User: A phenylalanine lies exposed on a β-strand, among other aromatic rings and bordered by lysines and an arginine. This is the site on my target, a cold shock domain-containing protein from Ferruginivarius sediminum.

The target sequence is: MREESFASAANDDGGQFASGTVKFYRADKGFGFVTPDDGSGDVYLPSKVLDALGIDRLQKGQRVKLRRRQGAKGPEVEDLRVLAS

The starting design, a 72-residue minibinder, is: QSLREIIREMLKRRLRKYMVPAAAMRTLMMLAVDDVLKRKKENPGISLEETVKEVARDYEEDFKELAKDYLQ

How do the two meet?

Advisor: That phenylalanine is F31, and its aromatic neighbours on the target are F24, F33 and Y44. The binder covers them with T27, L28 and L31 from helix 2, and Y59, D62, E65 and L66 from helix 3. Every structure and outcome here reflects how a prediction model sees the interface, and none is a laboratory measurement. Each trial makes one replacement in the template, meaning the best design so far.

User: What does R26E do in the binder's helix 2?

Advisor: It lowers predicted affinity, so the template keeps its arginine. Both side chains only graze target K73. A negative charge might seem welcome near a lysine, but no salt bridge forms, and the contacts leave the decline unexplained.

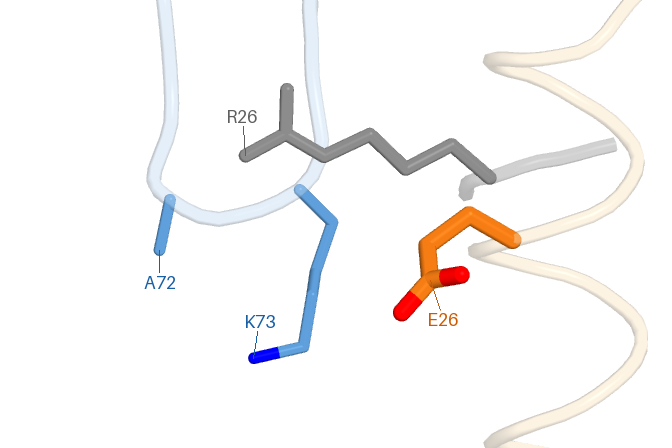
R26E near target A72 and K73, with the old side chain gray, the new one orange and target residues blue. Throughout, dashed lines are the polar contacts of just the one model drawn; the discussion ignores those that don't recur across predictions.

User: What about L31D, further along that helix?

Advisor: With L31D the design is far less likely to bind, by the model. The leucine rests against target F31, Y44 and K73, whereas the aspartate variant cannot be placed reliably on the target. Aspartate probably pays heavily for shedding water beside aromatic rings and offers them little nonpolar surface.

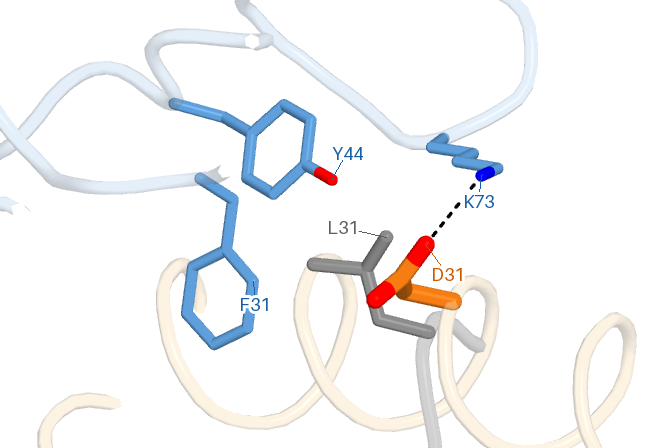
L31D with target F31, Y44 and K73.

User: How does E65F, in helix 3, fare?

Advisor: Computed binding goes down sharply. The glutamate lies against target F24 and forms a salt bridge with target K60. Phenylalanine keeps the F24 contact but cannot pair with the lysine, which suggests that charge matters more here than another ring.

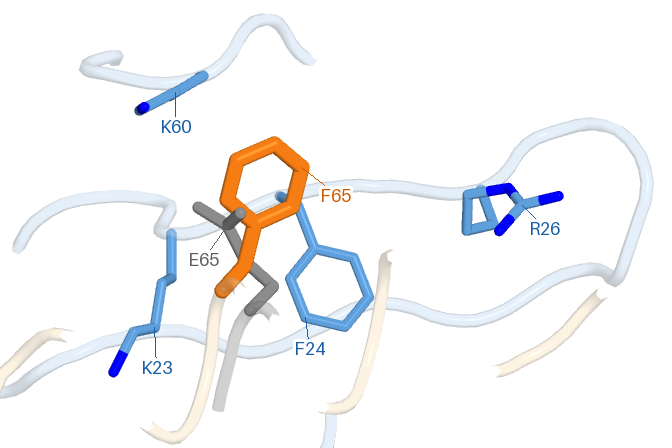
E65F with target K23, F24, R26 and K60.

User: And D69P, near the end of helix 3?

Advisor: The modelled interaction gets stronger, and D69P enters the template. The aspartate touches target K23 and forms a salt bridge with it, while proline has no lasting contact with the target. The contacts therefore do not explain the gain. Proline restricts the backbone and may favorably change how the helix ends.

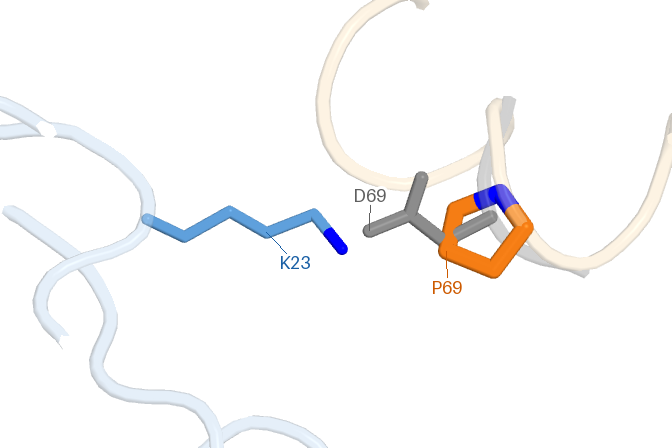
D69P with target K23.

User: What happens with Y59I, also in helix 3?

Advisor: The variant is expected to be a much weaker binder. The tyrosine leans on target K29 and F31, and with isoleucine the model finds no dependable arrangement of the complex. A shorter, branched side chain probably cannot span both the lysine and the ring as tyrosine's broad face does.

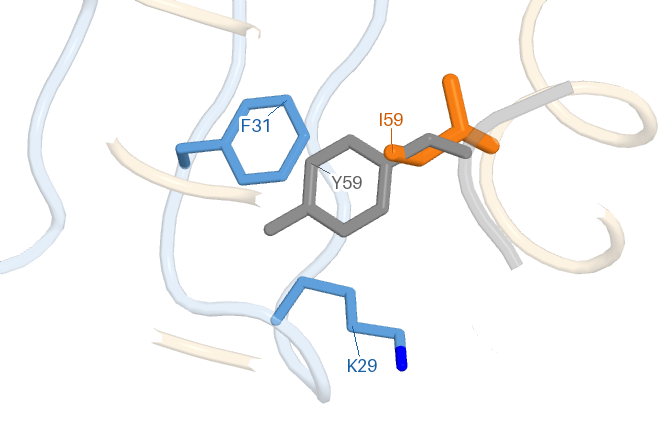
Y59I with target K29 and F31.

User: Back in helix 2, what does L31M give?

Advisor: Predicted affinity is far lower. Leucine's contacts with target F31, Y44 and K73 give way to an uncertain placement of the binder. Methionine is also hydrophobic, but it is unbranched and more flexible, so this position seems to need leucine's shape as well as its nonpolar character.

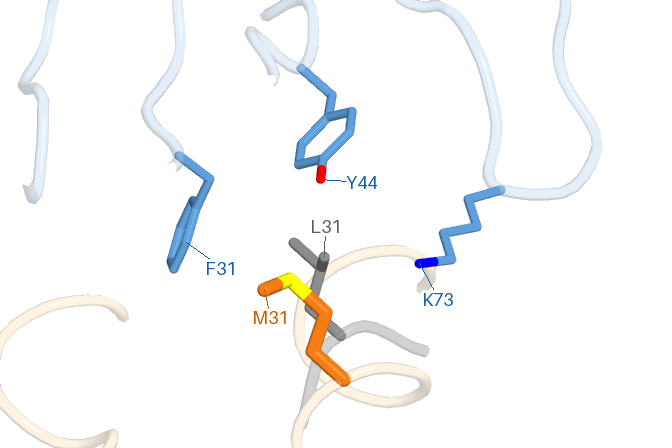
L31M with target F31, Y44 and K73.

User: And L31R at the same position?

Advisor: L31R makes the modelled interaction much weaker. Where leucine fits against target F31, Y44 and K73, arginine yields no trustworthy complex. Arginine can stack on aromatic rings, but here it would bring a long, positively charged side chain close to K73. Like aspartate and methionine, it presumably fails to reproduce leucine's fit.

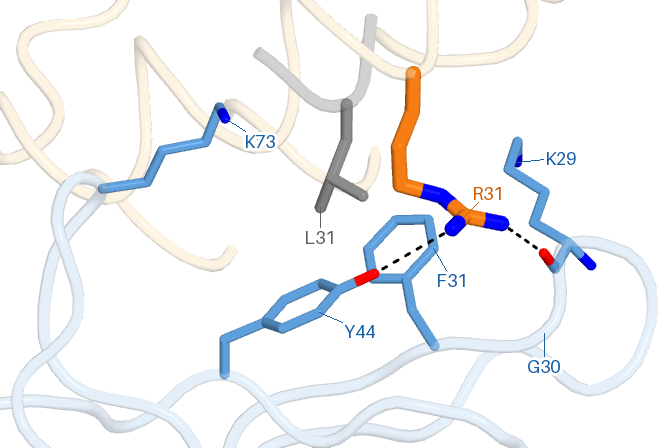
L31R with target K29, G30, F31, Y44 and K73.

User: What is the effect of D34S, one turn further on?

Advisor: Computed binding goes down. The aspartate forms a salt bridge with target K73, while serine makes no consistent contact. Binder T27 also loses its hydrogen bond to the K73 backbone, and binder L31 loses contact with target Y44. The salt bridge may thus help seat this whole stretch of helix 2.

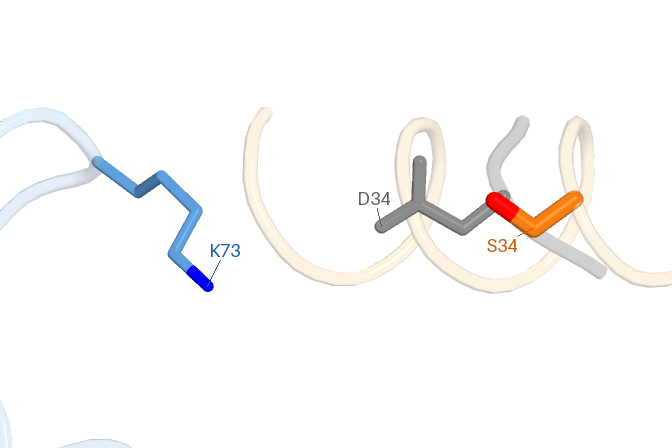
D34S with target K73.

User: How does the trial of D62P, within helix 3, turn out?

Advisor: By the model, this variant is much less likely to bind. The aspartate contacts target F24 and R26 and forms salt bridges with R26 and K29. Proline touches target F24 and F31 but makes neither bridge. New bridges, from binder D58 to target K29 and binder E61 to target R26, evidently do not compensate. Proline may also distort the helix, since it lacks the backbone hydrogen needed for helical hydrogen bonding.

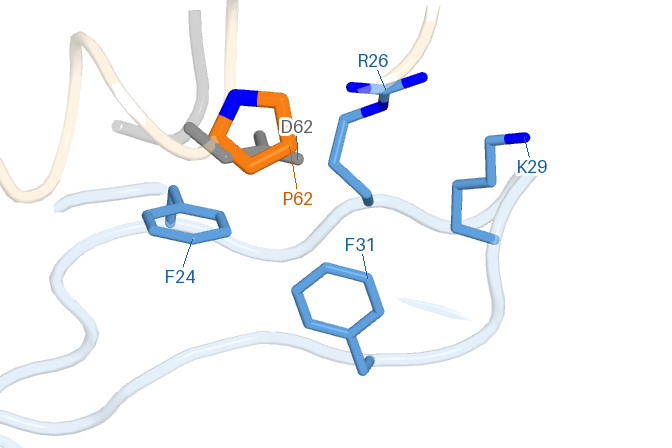
D62P with target F24, R26, K29 and F31.

User: What if the replacement there is D62E?

Advisor: D62E has lower predicted affinity than the template. Glutamate retains the contacts with target F24 and R26, keeps both salt bridges, and even reaches target F31, so no lost contact accounts for the result. Taken with the proline trial, this suggests that the position prefers a negative charge on a short side chain.

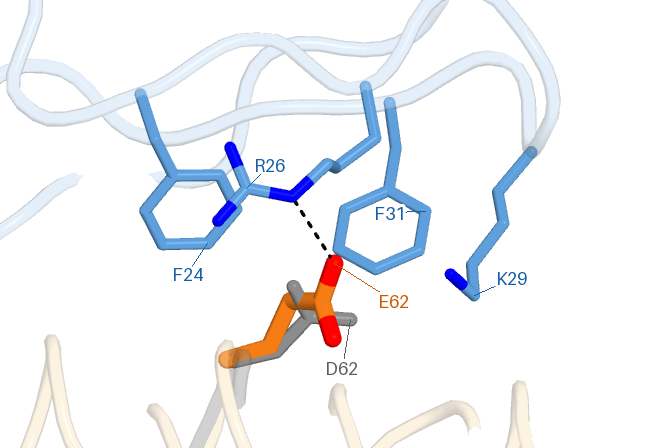
D62E with target F24, R26, K29 and F31.

User: What about L66F, on the next turn of helix 3?

Advisor: A weaker binder is expected. Leucine sits against target F24, F33 and D42, and phenylalanine keeps these neighbours while adding target K23. The larger, rigid ring may fit the space less comfortably even though it touches more of the target.

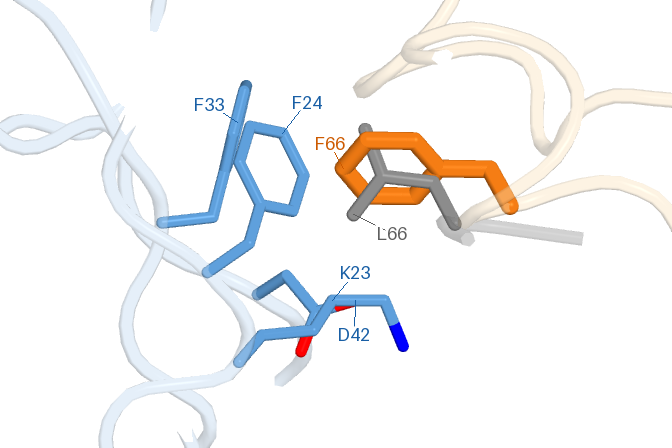
L66F with target K23, F24, F33 and D42.

User: How does T27D, in helix 2, compare with the template?

Advisor: Its computed binding falls steeply. Threonine nestles against target F33 and Y44 and forms a hydrogen bond with the backbone of target K73. The aspartate variant has no reliable bound position. Threonine's combination of a methyl and a hydroxyl probably suits this partly polar spot, where a full charge would be costly to bury.

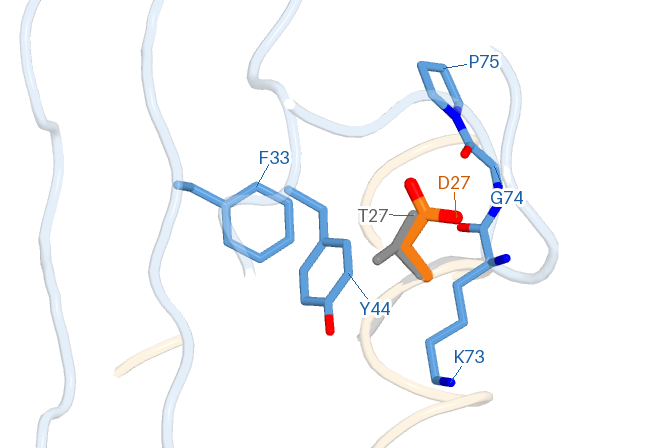
T27D, with the variant laid onto the earlier design's pose, beside target F33, Y44, K73, G74 and P75.

User: What does P69Q do at the end of helix 3?

Advisor: It greatly weakens the modelled interaction, so proline stays. Proline has no stable target contact, and glutamine only brushes target K23. Glutamine offers neither proline's backbone constraint nor the original aspartate's salt bridge, which could be why it fares poorly, though the contacts cannot settle this.

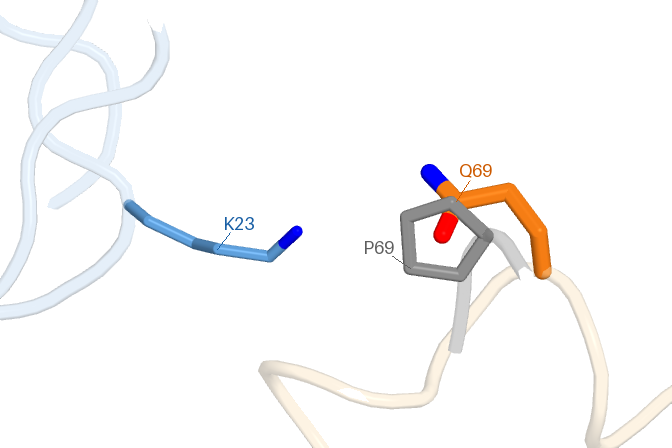
P69Q with target K23.

User: And A23P, near the start of helix 2?

Advisor: Predicted affinity is much higher, and A23P joins D69P in the template. Neither alanine nor proline holds a contact with the target, but the interface shifts elsewhere. Binder A24 now meets target D42, binder T27 rests against target K73, and binder D35 forms a salt bridge with target K29. Meanwhile, K29 loses its backbone hydrogen bond with binder D58 and its salt bridge with binder D62. Proline is often well suited to a helix's first turn, and it may settle helix 2 into a better position.

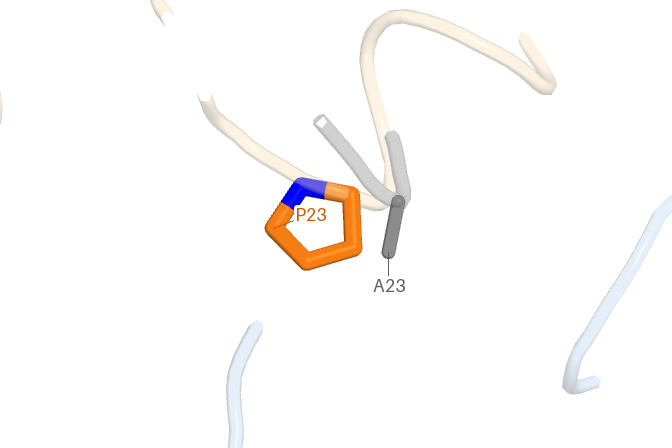
A23P, with no target residue close enough to be drawn.

User: What comes of Q1M, in the loop at the binder's N-terminus?

Advisor: The design becomes far less likely to bind, according to the model. Neither side chain engages the target steadily. Elsewhere, binder A24 leaves target D42, and target K29 returns to binder D58 and D62, losing its bridge with binder D35 and its proximity to the like-charged binder R39. This undoes much of the shift seen with A23P, but how such a remote replacement causes it is unclear.

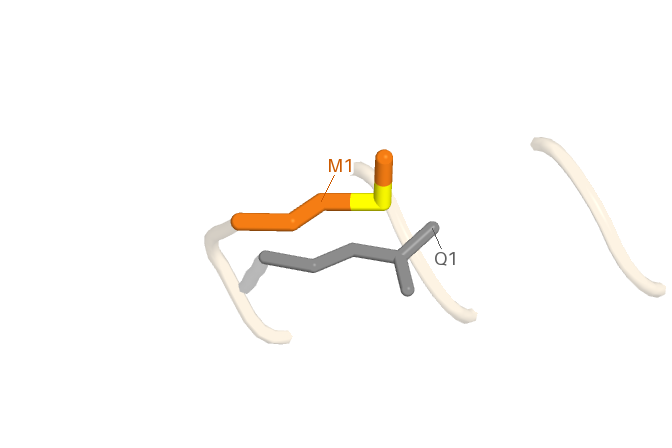
Q1M, with no target residue near enough to appear.

User: What about E9R, in helix 1?

Advisor: Computed binding drops a long way. Position 9 has no persistent target contact with either residue, yet binder A24 loses target F33 and D42, and binder L28 also loses F33. The charge reversal might alter how the binder's helices sit together, although the contacts show no direct cause.

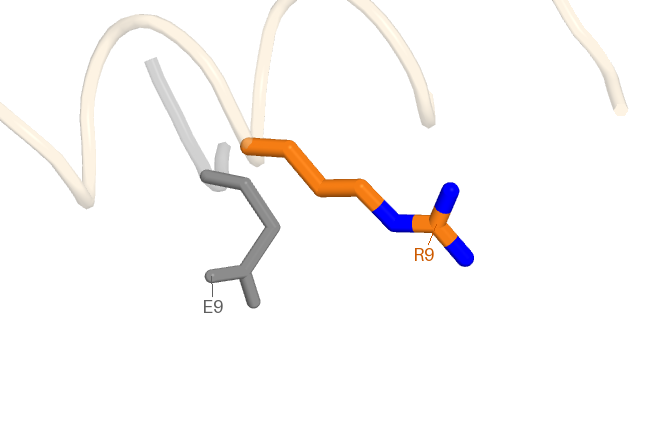
E9R, with no target residue within drawing distance.

User: Which design is best overall?

Advisor: It is the template carrying A23P and D69P, which is expected to be a much stronger binder than the starting design. Its interface is predicted with confidence.

Its sequence is: QSLREIIREMLKRRLRKYMVPAPAMRTLMMLAVDDVLKRKKENPGISLEETVKEVARDYEEDFKELAKPYLQ

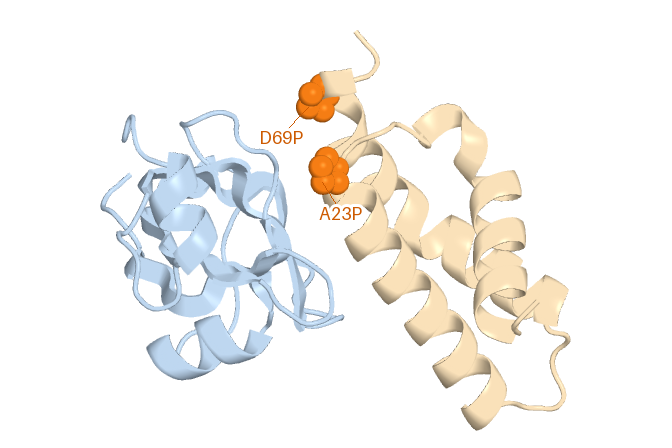
The whole final complex, with the target pale blue, the binder pale orange and the side chains that differ from the start as orange spheres.

User: So what does this target want from a binder?

Advisor: The predictions favor closely fitting, uncharged side chains over the aromatic patch. On the binder, that means threonine at 27 for target F33, Y44 and the K73 backbone, leucine at 31 for target F31 and Y44, tyrosine at 59 for target K29 and F31, and leucine at 66 for target F24 and F33. Binder A24, L28 and M30 add contacts, though no trial tests them.

Around the patch, the predictions favor acidic residues facing the target's positive charges. Binder D34 pairs with target K73, D62 with target R26, and E65 with target K60, while the untested D35 and D58 both reach target K29. Proline is favored at binder positions 23 and 69, near helix ends, probably for its effect on the backbone.

They disfavor a charge at binder position 27 or 31, removal of the acids at 34, 62 or 65, and proline within the helix at 62. Even the conservative replacements L31M, D62E and L66F lower predicted affinity. Binder Q1, E9 and R26 are also preferred to the replacements tried, despite having little or no contact with the target.